Designing a minibinder against 4-hydroxybenzoyl-CoA thioesterase

The binder covers an exposed strand of this Pseudomonadota enzyme, together with the start of a nearby helix and adjoining loops. All structures and binding effects described here are model predictions, not experimental observations.

Target sequence: MSHFAMQQKVLFQHCDPAGIVFYPRYFEMINAVVEQWFEESLNESFAAIIVAGDGVPTRRIDTDFPRPSRLGETLTFTLDVARLGRSSLDLRIAATCGGEARLNAELTLVRIARADGRPKPWPDAIVDVIESLPASPLGSSLSSSFNKEPSHGKG

Starting binder, 64 residues: MRYEIRARFGEMTLEQFKELLKETKEWAKKIKEHYGLEKVIMKFYAKRNGKDKFDPEIDIYLEQ

Folding the sequences together gives this model.
């Protein structure tokens, strides 16, 4: 089971006139999942990151949309860490409705200094939290530790 | 910096694919203006699996 999940309801603002989610709206929903995860799990809100002069843009997102979602449905989003780099973070996010797959996404975040846009390393506190998380369901061993002998990211 | 979006979709008809392309192009125009992007490159692909059955793929590259 993923260490982080949240539910989001499909609202009118997400949909085309037929009541089907227009796919870029999922990226807004994914951003909300990432933001909540940073605040609740990593203990560094996006607001705190901005005050520190940093940013965490999504450099890449690769998404599969197997089935459409409709106005009024409740989607369950899950988040798993796939890889932690020095300044980057690879995440897997999935959305289901009643157990049916609606979205599978892989994304790469990069921590940057906003003054010059250059990558900067994750703070030690963030690294410590992420390294203590349980193993991802897709790549997990039967161990409770996410232990791939020291693969600290190369940026 | 360059940003990459890759989207893959379940099977759809030609009419659904045309609508997807139209909406994607309109969305891309809005985000280019909103974020002041230098360039937006879109690549559209569709593998045909039958008479009126396509698996679309859309790659979008954003340049600030």
């Amino acid at each position: 089971m993923s260490h982080f999940a949240m539910q989001q309801k499909v609202l009118f603002q997400h949909c085309d006139p037929a009541g089907i989610v227009f796919y870029p709206r999922y990226f807004e929903m994914i951003n909300a999942v990432v933001e909540q995860w940073f605040e609740e799990s990593l203990n560094e809100s996006f607001a705190a990151i901005i005050v520190a002069g940093d940013g965490v843009p999504t450099r890449r997102i690769d998404t599969d949309f197997p089935r459409p979602s409709r106005l009024g449905e409740t989607l369950t989003f899950t988040l798993d860490v796939a890889r932690l780099g020095r300044s980057s973070l690879d995440l897997r996010i999935a959305a289901t409705c009643g157990g049916e797959a609606r979205l599978n996404a892989e994304l790469t975040l990069v921590r940057i200094a906003r003054a010059d846009g250059r990558p900067k390393p994750w703070p030690d506190a963030i690294v410590d939290v992420i390294e203590s998380l349980p193993a991802s369901p897709l790549g997990s061993s039967l161990s409770s530790s996410f232990n791939k002998e020291p693969s600290h990211g190369k940026g | 910096m360059r940003y990459e979006i890759r989207a893959r979709f379940g099977e759809m008809t030609l009419e659904q694919f045309k609508e997807l392309l139209k909406e994607t192009k309109e969305w891309a125009k809005k985000i280019k203006e909103h974020y002041g992007l230098e360039k937006v490159i879109m690549k559209f692909y569709a593998k045909r699996n039958g008479k009126d059955k396509f698996d679309p793929e859309i790659d979008i590259y954003l340049e600030q």

Initially, the binder's first strand pairs with target R59 to F65 through backbone hydrogen bonds from E4, R6, R8 and, just beyond the strand, G10. The intervening binder residues Y3, I5, A7 and F9 make side-chain contacts, while the binder's first helix lies against target F22, Y23 and P24. Each design mutates the running best, beginning with this starting binder, and is compared with it.

1. Q: What does W27→K do in the binder's helix? A: Predicted binding is greatly reduced. The tryptophan rests against target F22 and P24, whereas the lysine variant has no reliable placement. A flexible, charged side chain is probably a poor substitute for a broad ring against these nonpolar residues.

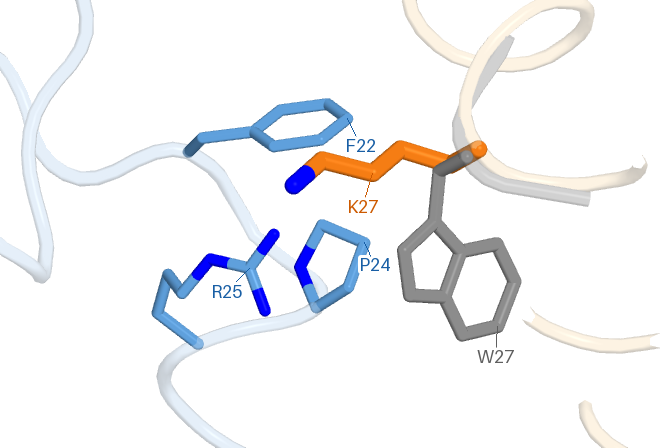
W27→K is overlaid on the earlier pose near target F22, P24 and R25, with the old side chain gray, the new one orange and target residues blue. Here and below, any dashes link polar atoms that lie close in one sampled model; some don't hold up in repeat predictions, and the text doesn't count them.

2. Q: How does R8→Q fare in the binder's first strand? A: Predicted affinity decreases. Backbone hydrogen bonds to target T63 and F65 survive, and binder R6 and Y45 even add contacts with target T63 and H152, so the contacts do not explain the result. Losing a positive charge near target D62 and D64 may matter.

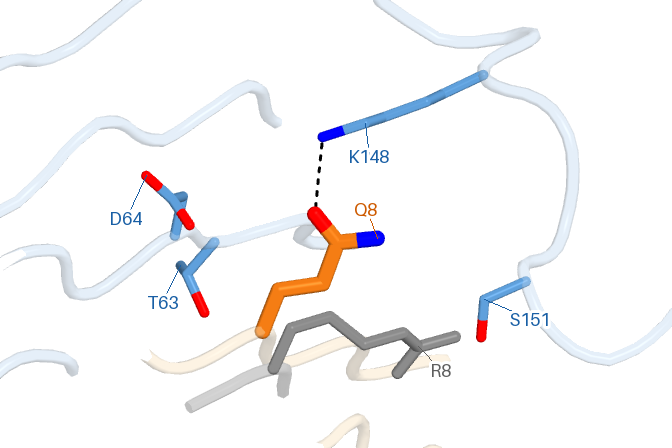
R8→Q is shown with target T63, D64, K148 and S151.

3. Q: What if I5→G, R6→K and L20→N come together? A: The design is predicted to bind far worse, and its position becomes uncertain. Previously, I5 touches target F27 and I61, R6 lies against target D62, and L20 meets target Y23. Removing two hydrophobic side chains could be costly, but no single mutation can be blamed.

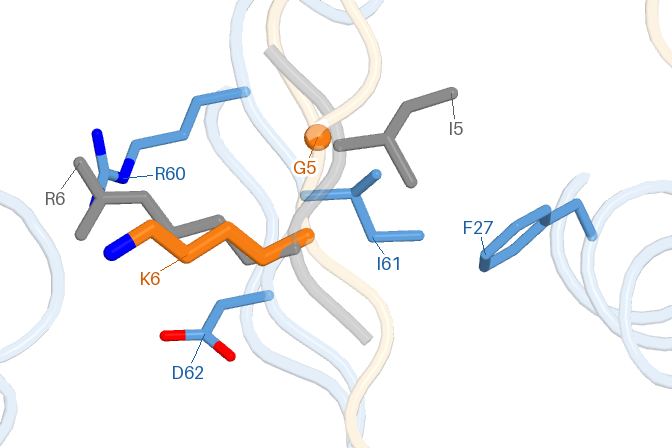
R6→K and I5→G are shown with target F27, R60, I61 and D62.

4. Q: And L20→Y by itself, in the binder's helix? A: Predicted affinity decreases sharply. Tyrosine still touches target Y23, as leucine does, but binder T24 no longer nestles against that ring. The larger, stiffer side chain may fit poorly in the space around target Y23.

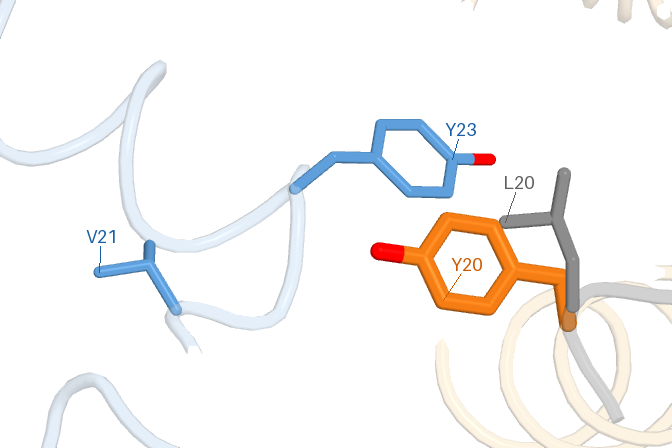
L20→Y is shown with target V21 and Y23.

5. Q: What follows from I5→V in the first strand? A: This mutation is expected to reduce affinity. Valine retains the contacts with target F27 and I61. Binder R6 gains a hydrogen bond to target T63, while binder Y3 loses touch with target R59. One carbon smaller than isoleucine, valine probably fills this hydrophobic site less completely.

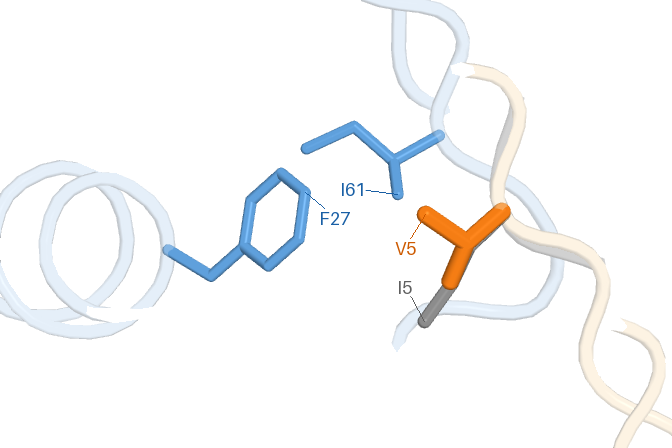
I5→V is shown with target F27 and I61.

6. Q: What is the effect of R8→P? A: Predicted binding is severely reduced. The backbone of R8 pairs with target T63 and F65, but with proline the model cannot settle on a bound arrangement. Proline lacks an amide hydrogen and restricts the backbone, which likely disrupts the pairing.

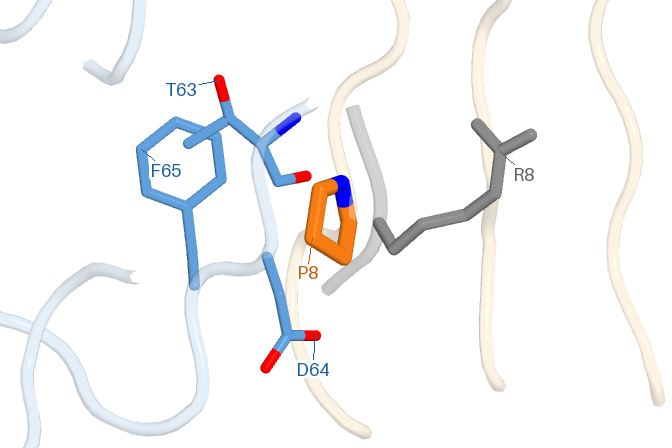
R8→P is overlaid on the earlier pose beside target T63, D64 and F65.

7. Q: What happens with E23→M in the binder's helix? A: Predicted binding is improved, and this design becomes the running best. Glutamate touches target F22 but sits close to the like charge of target D16. Methionine contacts both, plausibly relieving the repulsion while offering the aromatic ring a more hydrophobic partner.

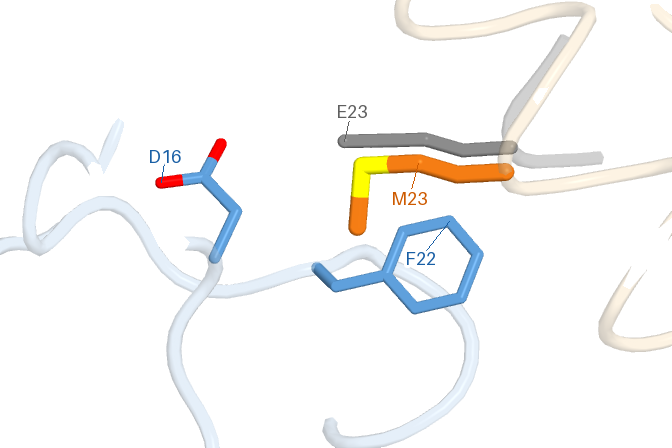
E23→M is shown with target D16 and F22.

8. Q: How do A7→M, F9→Y and I58→A behave as a set? A: Predicted affinity decreases greatly, and no dependable pose emerges. All three original binder residues touch target Y23, with I58 reaching from the third strand, and A7 and F9 also meet target F65. Reshaping so much around one ring may spoil the fit, though this design cannot separate the effects.

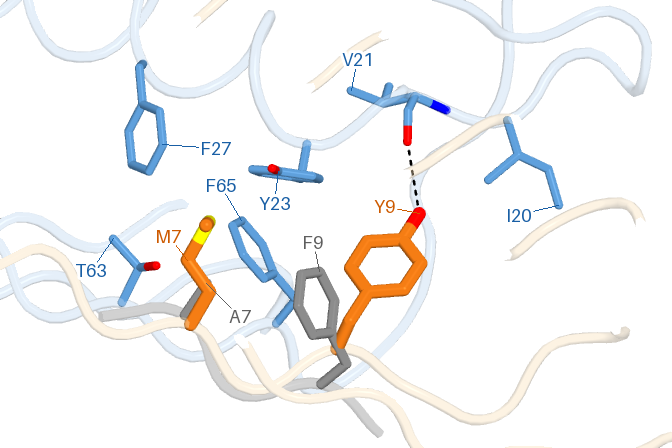
A7→M and F9→Y are shown with target I20, V21, Y23, F27, T63 and F65.

9. Q: What about A7→P, within the first strand? A: The variant is predicted to bind much worse. Proline keeps alanine's contacts with target Y23 and F65, although binder I58 loses its own with target Y23. The added ring may crowd a tight site or strain the strand between two residues that pair with the target.

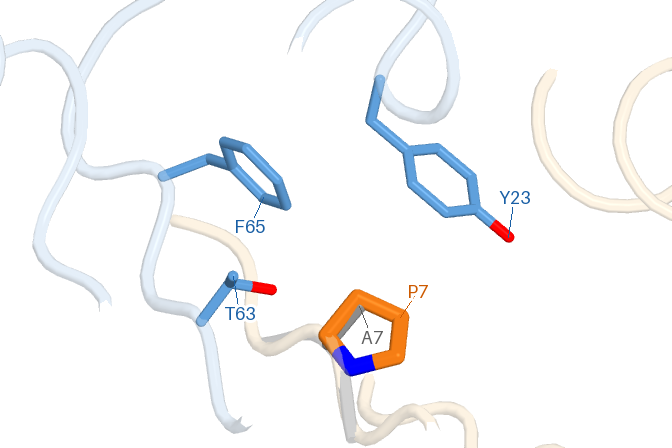
A7→P is shown with target Y23, T63 and F65.

10. Q: What does F9→Y do alone? A: It is expected to reduce affinity substantially. Phenylalanine lies against target Y23 and F65, while the tyrosine variant cannot be placed with confidence. The extra hydroxyl may lack room or a hydrogen-bonding partner. This mutation could by itself account for design 8, although that does not clear the other two.

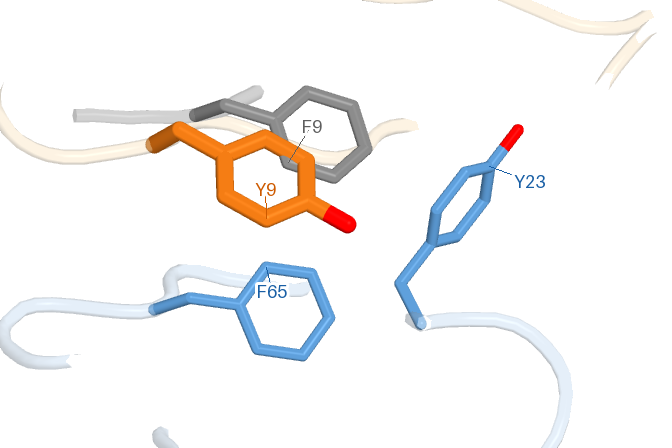
F9→Y is shown with target Y23 and F65.

11. Q: What comes of combining E4→D, R6→E and R8→L along the first strand? A: Predicted binding is strongly reduced. Backbone pairing persists, and binder D4 and E6 both form salt bridges with target R60. However, position 6 trades a salt bridge with target D62 for a like-charge encounter, position 8 leaves target D64, and binder Y3 leaves target R59. The strand may now be too acidic for this surface, but the individual contributions are unresolved.

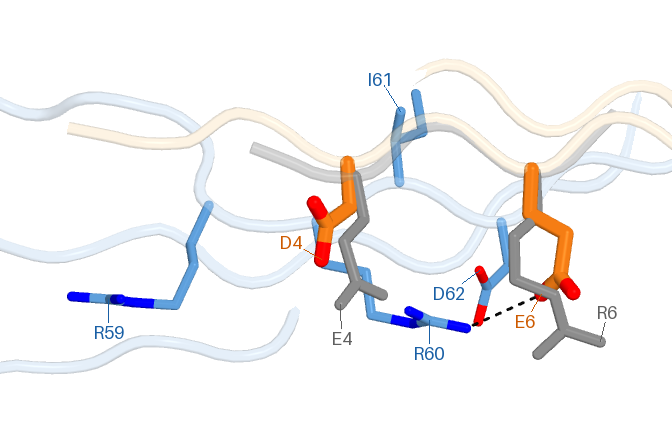
R6→E and E4→D are shown with target R59, R60, I61 and D62.

12. Q: Where does I5→M leave the design? A: Predicted binding is essentially unchanged, so the running best keeps isoleucine. Methionine touches the same target F27 and I61, and the salt bridge to target D62 passes from binder R6 to R8. Taken with valine, this suggests that hydrophobic size matters more here than branching.

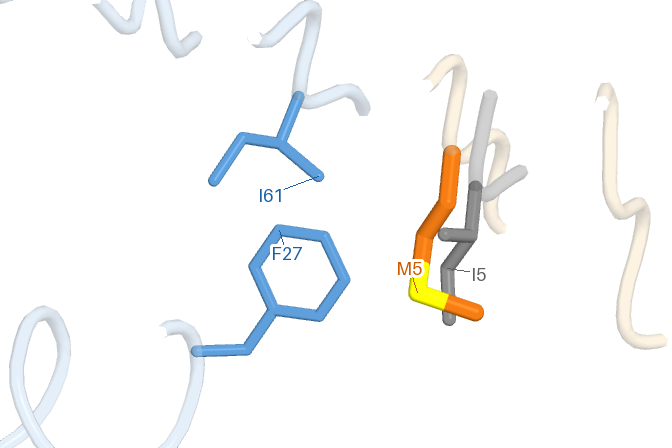
I5→M is shown with target F27 and I61.

13. Q: What do M1→F, Y3→E and E4→D do at the binder's amino end? A: Predicted affinity decreases steeply, leaving no trustworthy pose. Beforehand, M1 has no stable target contact, Y3 lies along target P57, T58 and R59, and E4 pairs with the target strand and touches its R60. Replacing the ring with a charge may hurt, but so may the other mutations.

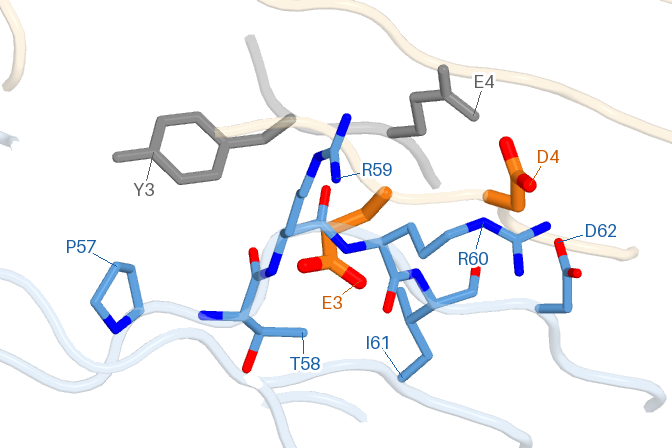
Y3→E and E4→D are overlaid on the earlier pose beside target P57 through D62.

14. Q: How does the same strand respond to Y3→L? A: Predicted affinity increases, and leucine joins M23 in the running best. The contacts shift from target P57, T58 and R59 to T58, R59 and R60. Binder I5 loses contact with target I61, and R8 replaces R6 in the salt bridge to target D62. A compact nonpolar side chain may sit more comfortably along the target strand.

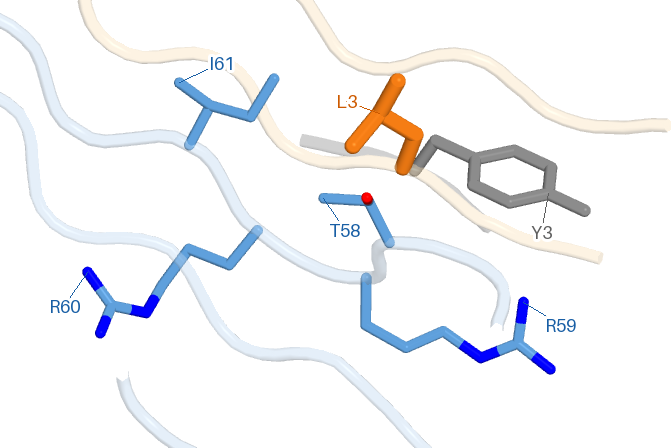
Y3→L is shown with target T58, R59, R60 and I61, the old binder overlaid on the new pose.

15. Q: What is the outcome of I58→Y in the binder's third strand? A: The design is predicted to bind far worse. Isoleucine touches target Y23, but tyrosine leaves the binding arrangement in doubt. Its bulk may crowd that ring or disturb the binder's own core.

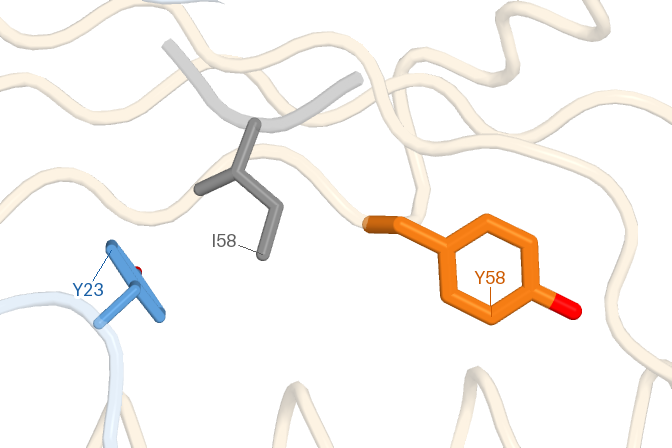
I58→Y is overlaid on the earlier pose beside target Y23.

16. Q: What about M1→S at the amino end, A28→L in the helix and E57→Q in the third strand? A: Together they are expected to enhance affinity, and all three enter the running best. None of these positions previously holds a steady target contact, and now only S1 grazes target R59. Binder T24 and I58 actually lose close packing with target Y23. The contacts do not explain the gain, and no one mutation can take the credit.

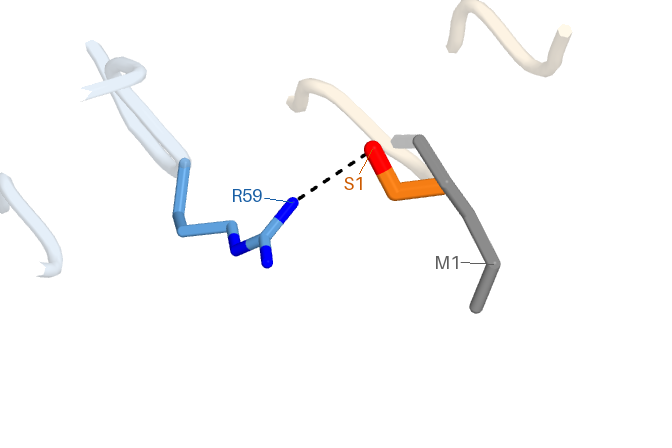
M1→S is shown with target R59.

17. Q: What does A7→M do on its own? A: Predicted binding is reduced. Methionine keeps alanine's contacts with target Y23 and F65 and reaches target F27. Binder R8 gains contact with target D64, and binder T24 and W27 with target Y23, while M23 leaves target D16. More contact need not mean a better fit: as with proline, the site seems to favor the smaller alanine.

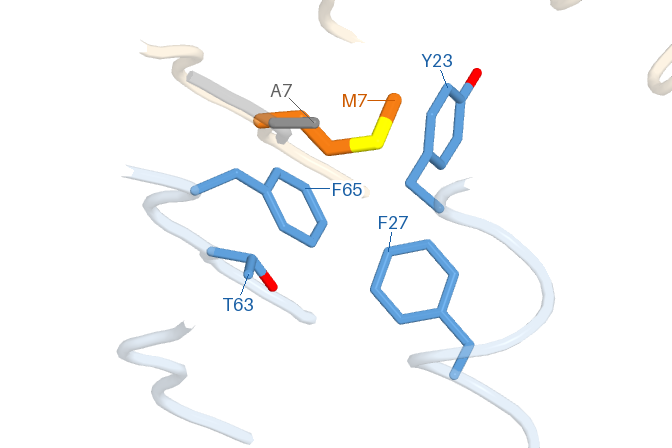
A7→M is shown with target Y23, F27, T63 and F65.

18. Q: And G10→P, in the loop after the first strand? A: Predicted affinity stays about the same, and glycine is retained. The backbone hydrogen bond to target F65 gives way to contact with target P66. Binder L3 and R8 pick up target I61 and D64, while M23 loses target D16. At the end of the pairing, new packing may offset the missing bond.

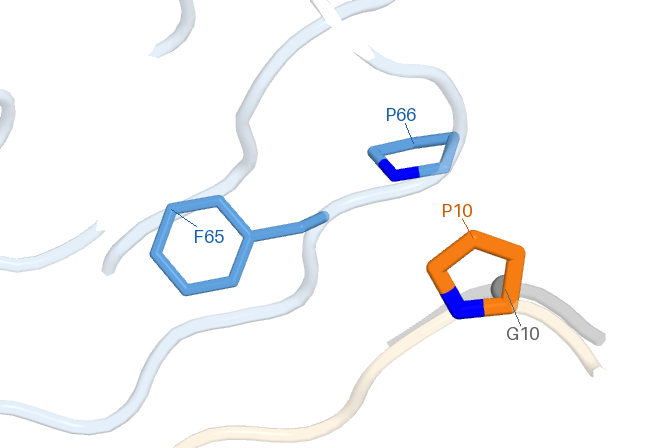
G10→P is shown with target F65 and P66.

19. Q: What does R2→K do at the start of the first strand? A: Predicted binding is effectively unchanged, so arginine stays. Either side chain only brushes target T58 and R59, and binder R8 adds a contact with target D64. Keeping the charge at such a peripheral position probably alters little.

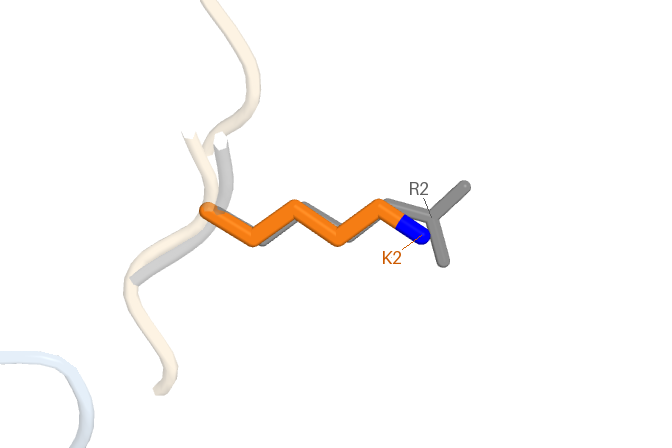
R2→K is shown with no target residue close enough to be drawn.

The overall best is design 16, which carries M1→S, Y3→L, E23→M, A28→L and E57→Q. It is predicted to bind far better than the starting binder, and its interface is modelled with confidence.

Final binder: SRLEIRARFGEMTLEQFKELLKMTKEWLKKIKEHYGLEKVIMKFYAKRNGKDKFDPQIDIYLEQ

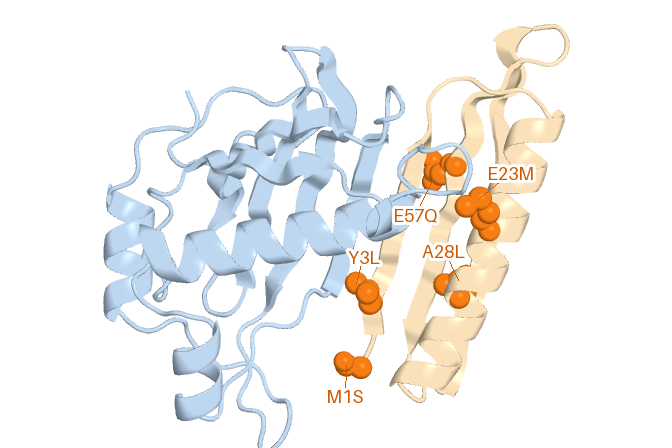
The final complex has the target in pale blue, the binder in pale orange and side chains that differ from the start as orange spheres.

What, then, does this target want from a binder? The predictions favor a strand whose positions 4, 6 and 8 pair with the backbone of target R59, I61, T63 and F65. Arginines at binder positions 6 and 8 suit the neighborhood of target D62 and D64, with the more direct evidence at 8. Proline is disfavored at 7 and 8, though tolerated in the loop at 10.

The intervening binder positions favor nonpolar side chains of particular sizes: leucine at 3 along target T58 to R60, isoleucine or methionine at 5 against target F27, and alanine at 7 and phenylalanine at 9 against target Y23 and F65. Shrinking position 5 or enlarging position 7 lowers predicted affinity.

In the binder's helix, the predictions favor leucine at 20 beside target Y23, methionine over glutamate at 23 near target D16 and F22, and tryptophan over lysine at 27 against target F22 and P24. Binder T24 hydrogen-bonds to target Y23, though no substitution tests it. Around that target ring, fit appears especially exacting, and the predictions argue strongly against tyrosine at binder positions 9, 20 and 58.